Target, a chorismate mutase domain-containing protein from Candidatus Woykebacteria: MAKLRDLNTARRQIDAIDSELVESLARRLKVARELANLKREAGLKIRQPDRERAVLEAVAAKAKRLGVSPRLVRSLFRQIIDESVREEEETGKKGRGRRKTKTP

Starting design, a 72-residue minibinder: SSIDEAFEDPEFSEEFEDMMIDNEKLSDEELAEKFVKLMEKRGAKISLEEAKEFIKFYREAYRELFGEDLSQ

Predicted complex (target, then binder):
């Protein structure tokens, strides 16, 4: 009885944490899109390999201190960063309306 | 880049993390000197300027990840 309640409680906690993870990812992607616009306005490249690598190693370091696999976290953040860059490159090619770029 | 290629080896990633953890209180310049030596040990040469820039990027990301009171 107590074991089954503890198991069900843990599963619900995981579900709640998964929800927080998805929400945090959504916020991160939104900020990444805003950053991409700032990079374009500043004439900076979207893809910055050494900066991206530095971020990957920093999240891996945090993972290690929290007792989470650095390899897992590095892989997840590689995918997150690659998706953000993909969106930024695709959006930049289309050109969103209401940009000042329409002014010569 | 040579830096990105070096980090494809998991052992190098671990060595770098250990270097950063063991020397958290050193300046970016002091850490950059150590990073140059770490890269040389792996057969790669980078300038002190490249190393310092990488250390700065890493610490900026690290600080944001760990500090809730960043003093922005």
């Amino acid at each position: 009885m107590a074991k089954l309640r503890d198991l069900n409680t843990a599963r619900r906690q995981i579900d709640a944490i998964d929800s927080e993870l998805v929400e945090s990812l959504a916020r991160r992607l939104k900020v990444a899109r805003e950053l991409a616009n700032l990079k374009r306005e500043a004439g900076l490249k979207i893809r910055q390999p050494d900066r991206e690598r530095a971020v990957l190693e920093a999240v891996a370091a945090k993972a290690k201190r929290l007792g989470v696999s650095p390899r897992l976290v590095r892989s997840l953040f590689r995918q997150i960063i690659d998706e953000s860059v993909r969106e930024e490159e695709e959006t930049g090619k289309k050109g969103r309306g209401r940009r000042k770029t329409k002014t010569p | 880049s040579s830096i990105d290629e070096a980090f494809e080896d998991p052992e190098f990633s671990e060595e770098f993390e250990d270097m950063m953890i063991d020397n958290e209180k050193l300046s970016d310049e002091e850490l950059a000197e150590k990073f140059v030596k770490l890269m040389e040990k792996r057969g790669a040469k980078i300038s002190l300027e490249e190393a310092k820039e990488f250390i700065k990027f890493y610490r900026e990301a690290y600080r944001e990840l760990f500090g809730e009171d960043l003093s922005q």

The site is a helical surface where the target's Ala54, Val55, Ala58, Val59 and Ala61 lie among charged residues, including Arg51, Arg53, Glu57, Lys62, Lys64 and Arg65. The binder meets it mainly through helix 4, with help from helices 1 and 2. All structures and outcomes here are computed predictions, untested by experiment. Each trial alters the best design so far, called the parent.

## Trial 1

The binder takes alanine in place of Ile21 and Leu31, serine in place of Phe57 and leucine in place of Tyr62. The prediction puts it about level with the parent, which stays. Positions 21 and 31 had little or no target contact to lose. On helix 4, Ser57 only grazes the target's Arg51, where phenylalanine packed. Leu62 trades packing on the target's Ala61 and a hydrogen bond to its Arg65 for packing on its Ala58. Gains and losses may cancel.

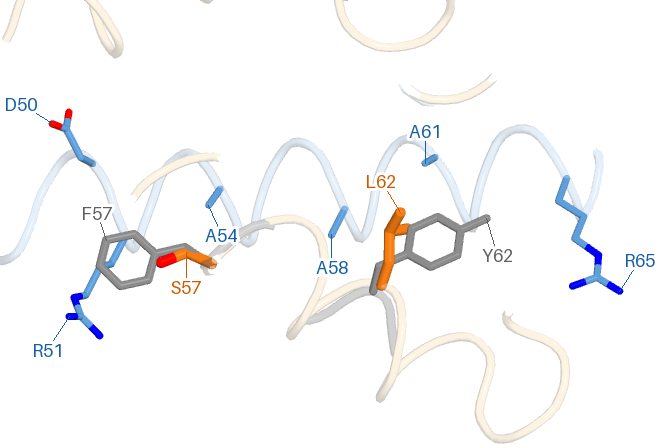
Leucine in place of Tyr62 and serine in place of Phe57 near the target's Arg51, Ala58 and Arg65, with old side chains gray, new ones orange and target residues blue. The close-ups each come from a single predicted structure, whose polar contacts are dashed; the text counts only contacts that most of the models share.

## Trial 2

Glutamate goes in place of Pro10 and Tyr58, glutamine in place of Glu24 and tryptophan in place of Glu60. This variant comes out far behind, with no reliable predicted placement on the target. Tyr58 had packed on the target's Glu57 and Ala58, so a glutamate there could meet a like charge. Tryptophan cannot keep Glu60's salt bridge to the target's Arg51. Either could contribute, but neither is isolated.

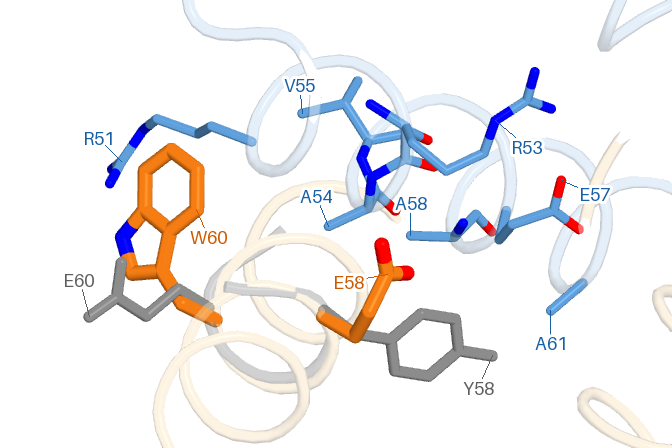
Glutamate in place of Tyr58 and tryptophan in place of Glu60, overlaid on the parent's pose near the target's Arg51, Glu57 and Ala58.

## Trial 3

With asparagine in place of Phe54 on helix 4, the design comes out ahead in the prediction and becomes the parent. The ring packed on the target's Arg53 and Ala54; the amide hydrogen-bonds to Arg53 instead. A small polar group may suit this charged edge better. The wider interface also shifts: the binder's Ile3 now packs on the target's Arg53 and its Ser13 on the target's Arg74, while its Phe57 leaves the target's Arg51.

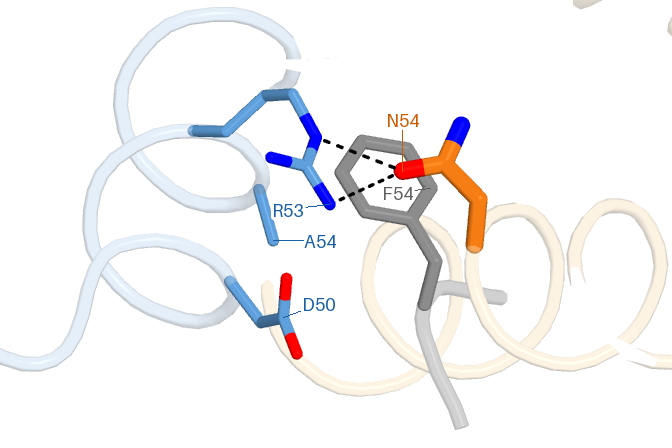
Asparagine in place of Phe54 beside the target's Asp50, Arg53 and Ala54.

## Trial 4

Tyrosine in place of Phe66 leaves the design far behind, without a dependable predicted pose. In the parent, this helix 4 ring rests on the target's Ala58, Val59 and Lys62. Tyrosine adds only a hydroxyl, which suggests that this largely nonpolar spot has little room or no partner for it.

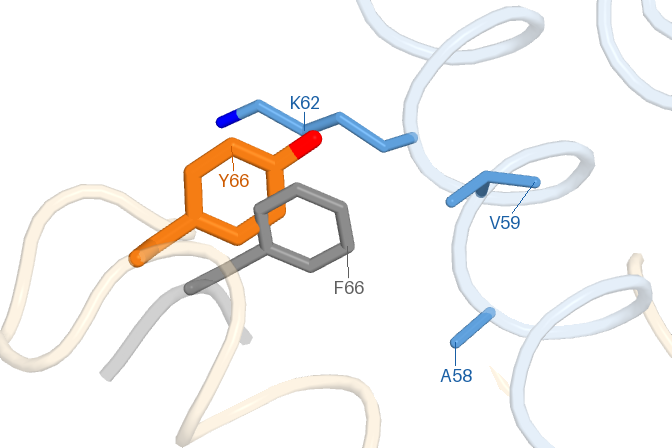
Tyrosine in place of Phe66 near the target's Ala58, Val59 and Lys62.

## Trial 5

Helix 2 receives aspartate in place of Ile21, and the prediction falls far behind the parent. Isoleucine now packs on the target's Ala61 and Lys64; aspartate exchanges that for a salt bridge to Lys64. An exposed ion pair competes with water and apparently does not repay the lost packing. Alanine was tolerated in trial 1, but amid other changes and when this position hardly reached the target.

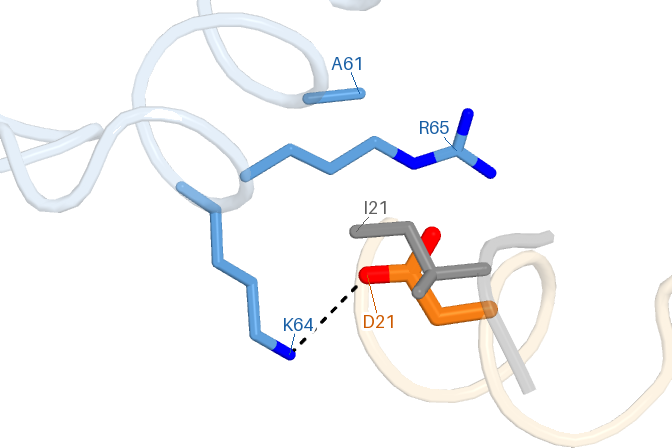
Aspartate in place of Ile21 beside the target's Ala61, Lys64 and Arg65.

## Trial 6

Tryptophan in place of Phe66 comes out far behind in the prediction. It packs on the target's Ala58, Val59 and Lys62 just as phenylalanine did, but its neighbors suffer: the binder's Leu65 leaves the target's Val55, and its Glu68 loses a salt bridge to the target's Lys62. The larger ring may nudge the end of helix 4 out of position.

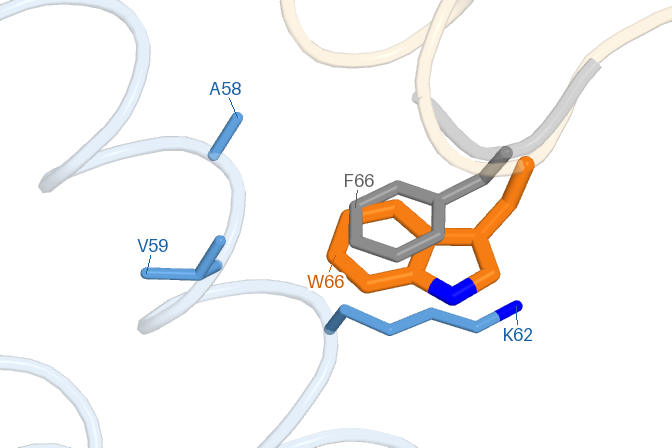
Tryptophan in place of Phe66 against the target's Ala58, Val59 and Lys62.

## Trial 7

This trial puts tyrosine in place of Phe16, lysine in place of Glu17, threonine in place of Ala61 and phenylalanine in place of Leu65. It lands far behind, and no trustworthy pose is predicted. Lys17 reverses a charge that paired with the target's Arg74, and Tyr16 adds a hydroxyl to a ring that lay on the target's Glu57. Both helix 4 changes add bulk where the binder touched the target's Val55. Crowding is plausible, though no single cause can be assigned.

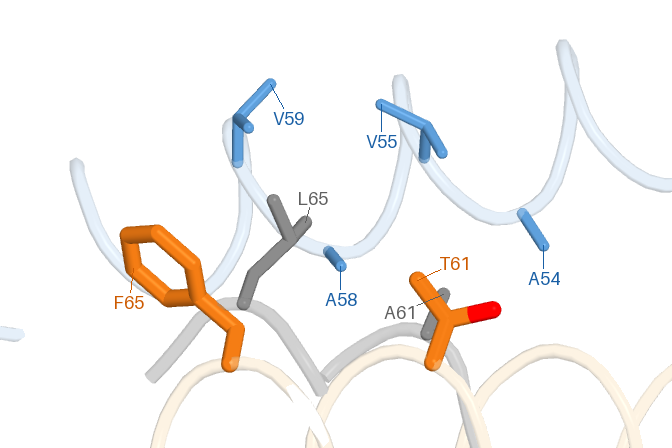
Phenylalanine in place of Leu65 and threonine in place of Ala61, overlaid on the parent's pose near the target's Ala54, Val55 and Val59.

## Trial 8

The changes are glutamate in place of Asp4, aspartate in place of Glu14, isoleucine in place of Glu17 and lysine in place of Asp18. Together they come out ahead in the prediction and are all carried into the new parent. On helix 2, Glu17 paired with the target's Arg74 but sat near its like-charged Glu57. Ile17 instead packs on the target's Ala60, Ala61, Lys64 and Pro70, while Asp14 keeps the pairing with the target's Arg71 and takes over its Arg74.

Glu4 gives up a salt bridge to the target's Arg53 and packs on its Pro49, and Lys18 loses the bridge to the target's Lys64. Better packing and less repulsion may outweigh these losses, but the gain belongs to the set.

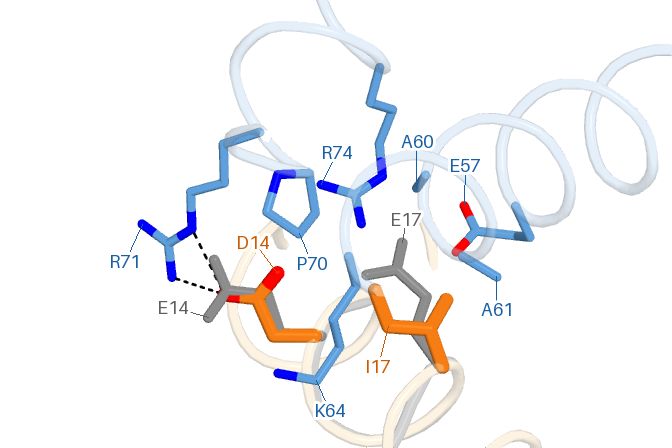
Isoleucine in place of Glu17 and aspartate in place of Glu14 near the target's Ala60, Lys64, Pro70, Arg71 and Arg74.

## Trial 9

Arginine in place of Glu24, threonine in place of Glu64, isoleucine in place of Leu65 and aspartate in place of Glu68 send the design far behind in the prediction. The outgoing glutamates paired with the target's Arg65, Arg51 and Lys62, respectively, and none of their replacements holds a steady contact. Ile65 spreads from the target's Val55 onto its Ala58, Val59 and Lys62, but the binder's Ile21 loses its packing. The broken ion pairs are a plausible, unisolated cause.

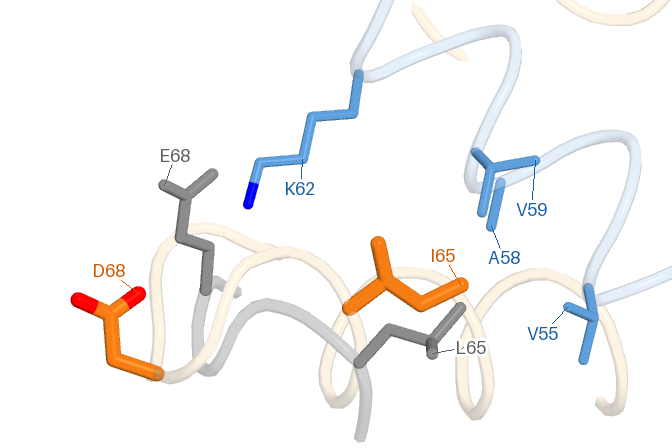
Isoleucine in place of Leu65 and aspartate in place of Glu68 near the target's Val55, Val59 and Lys62.

## Trial 10

The binder takes glutamine in place of Asp14, tyrosine in place of Asn54, tryptophan in place of Phe57 and alanine in place of Tyr58. It comes out far behind, with its predicted placement uncertain. Gln14 removes the charge facing the target's Arg71 and Arg74, larger rings arrive where the binder met the target's Arg53 and Asp50, and position 58 loses the ring that covered the target's Glu57, Ala58 and Ala61. Their effects cannot be separated.

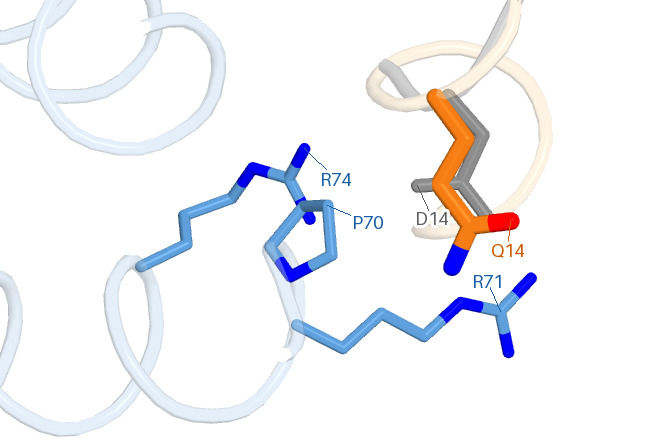
Glutamine in place of Asp14, overlaid on the parent's pose near the target's Pro70, Arg71 and Arg74.

## Trial 11

With glutamate in place of Phe66, the design comes out behind in the prediction. Packing on the target's Ala58, Val59 and Lys62 gives way to a salt bridge with Lys62, which the binder's Glu68 loses in turn. The binder's Leu65 slides from the target's Val55 toward the vacated surface. One ion pair thus replaces another while the ring is lost. Together with tyrosine and tryptophan, this suggests a spot sensitive to both size and polarity.

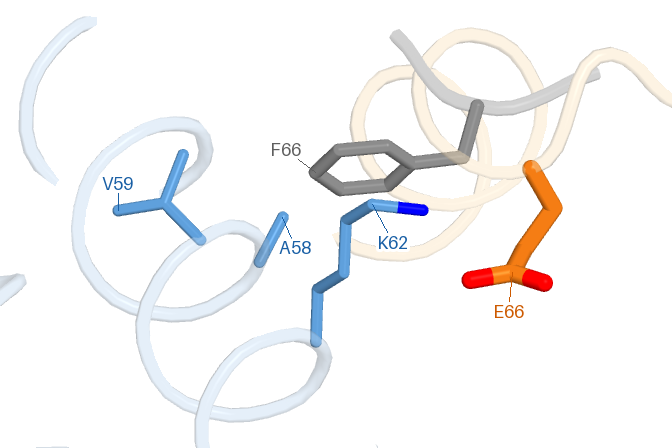
Glutamate in place of Phe66 beside the target's Ala58, Val59 and Lys62.

## Trial 12

Tyrosine goes in place of Glu11 and Asn54, lysine in place of Ile21 and tryptophan in place of Phe66. The variant finishes far behind and has no convincing predicted pose. Glu11 only brushed the target's Arg71, but Asn54 supplied the hydrogen bond to its Arg53, and Lys21 brings positive charge to where isoleucine packed on its Lys64. Trp66 was already costly alone in an earlier parent and may be so again.

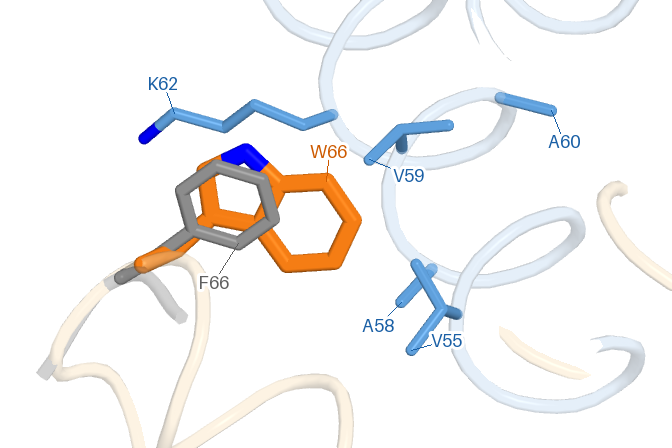
Tryptophan in place of Phe66, overlaid on the parent's pose near the target's Ala58, Val59 and Lys62.

## Trial 13

Leucine in place of Phe57 comes out about even in the prediction, so the parent is kept. Leucine packs on the target's Asp50 as the ring did, although the binder's Leu65 loses touch with the target's Val55. This edge of helix 4 seems not to need an aromatic group, consistent with serine there in trial 1.

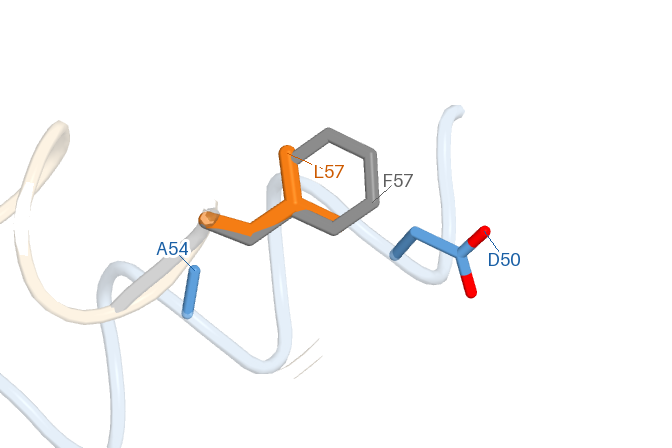
Leucine in place of Phe57 near the target's Asp50 and Ala54.

## Trial 14

Phenylalanine in place of Tyr62 drops the design far behind in the prediction. The ring still packs on the target's Ala58, Ala61 and Lys62, but the hydrogen bond to its Arg65 disappears, and the binder's Ile17 leaves the target's Pro70. The hydroxyl appears to help seat this parent. Leucine also lost that bond in trial 1 without a net cost, so its value may depend on the surrounding residues.

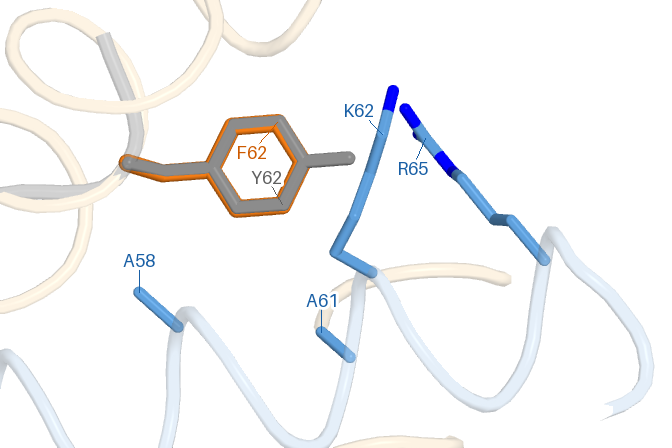
Phenylalanine in place of Tyr62 near the target's Ala58, Ala61, Lys62 and Arg65.

## Trial 15

Glutamate in place of Ile17 restores the starting residue and comes out far behind, with no secure pose predicted. A charge now replaces the side chain that covered the target's Ala60, Ala61, Lys64 and Pro70, possibly close to the target's Glu57 again. This isolates isoleucine as important to the current parent. Earlier parents did dock with glutamate here, so the other changes from trial 8 probably increase the reliance on this packing.

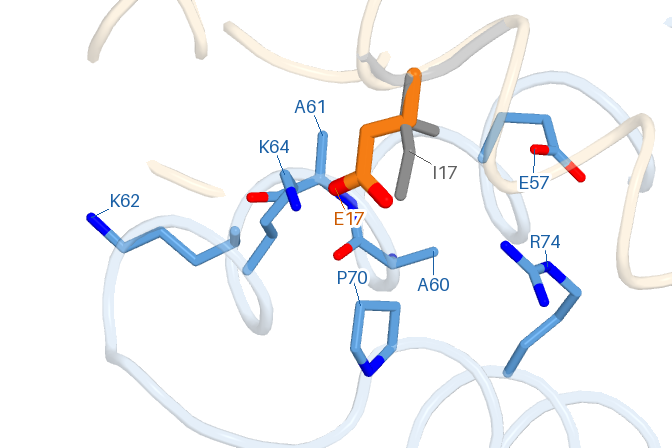
Glutamate in place of Ile17, overlaid on the parent's pose near the target's Glu57, Ala60, Lys64 and Pro70.

## Trial 16

The prediction for isoleucine in place of the binder's Ala61 is far behind the parent. Both side chains touch the target's Ala54 and Val55, but distant contacts vanish: the binder's Ile3, Pro10 and Ile17 leave the target's Arg53, Arg71 and Pro70, respectively. The helices probably approach so closely here that a branched side chain tilts the binder, which would also fit threonine in trial 7.

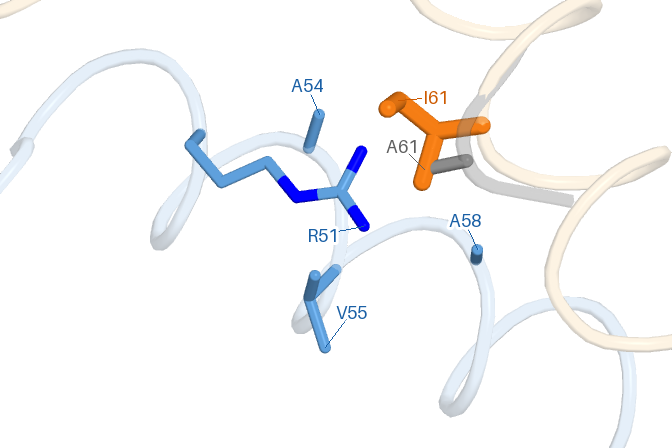
Isoleucine in place of the binder's Ala61 against the target's Ala54 and Val55.

## Trial 17

Tyrosine in place of Glu24, in the loop after helix 2, comes out behind in the prediction. The salt bridge to the target's Arg65 is lost, and the ring finds no lasting contact. The binder's Gln72 gains a backbone hydrogen bond to that arginine, but its Ile17, Ile21 and Tyr58 each lose some packing. The glutamate may steady this end of the interface.

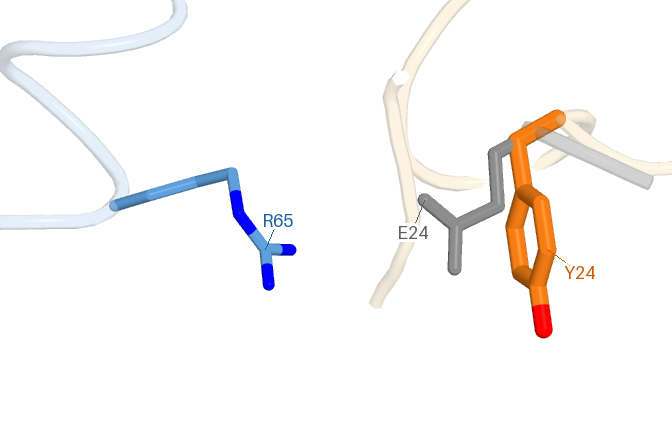
Tyrosine in place of Glu24 near the target's Arg65.

## What the predictions favor

The best design is the parent from trial 8: SSIEEAFEDPEFSDEFIKMMIDNEKLSDEELAEKFVKLMEKRGAKISLEEAKENIKFYREAYRELFGEDLSQ

It carries Asn54 from trial 3 along with Glu4, Asp14, Ile17 and Lys18. It comes out far ahead of the start in the prediction, with a confidently modelled interface.

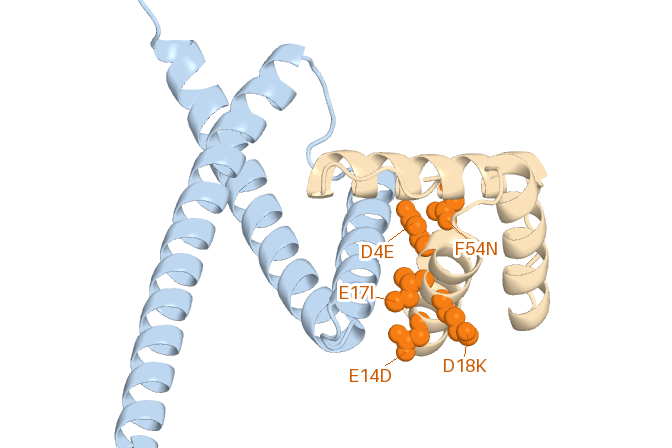
The final complex, with the target pale blue, the binder pale orange and side chains that differ from the start as orange spheres.

The predictions favor closely fitted nonpolar side chains over the target's alanine-rich face. On binder helix 2, Ile17 and Ile21 cover the area around the target's Ala61 and Lys64. On helix 4, a small Ala61 sits against the target's Ala54 and Val55, Phe66 fits over its Ala58 and Val59, and Tyr62 both packs and hydrogen-bonds to its Arg65. The binder's Tyr58 and Leu65 add packing, though neither was changed alone, while position 57 is more forgiving.

Around this core, the models favor polar partners for the target's basic residues: the binder's Asn54 for Arg53 and Glu24 for Arg65. With less direct support, its Asp14 serves the target's Arg71 and Arg74, Glu64 serves Arg51, and Glu68 serves Lys62. The changes to avoid are acidic residues at binder positions 17, 21 and 66, extra bulk at 61 or 66, and removal of the hydroxyl from Tyr62. On this surface, a salt bridge gained at the expense of central packing is predicted to be a poor trade.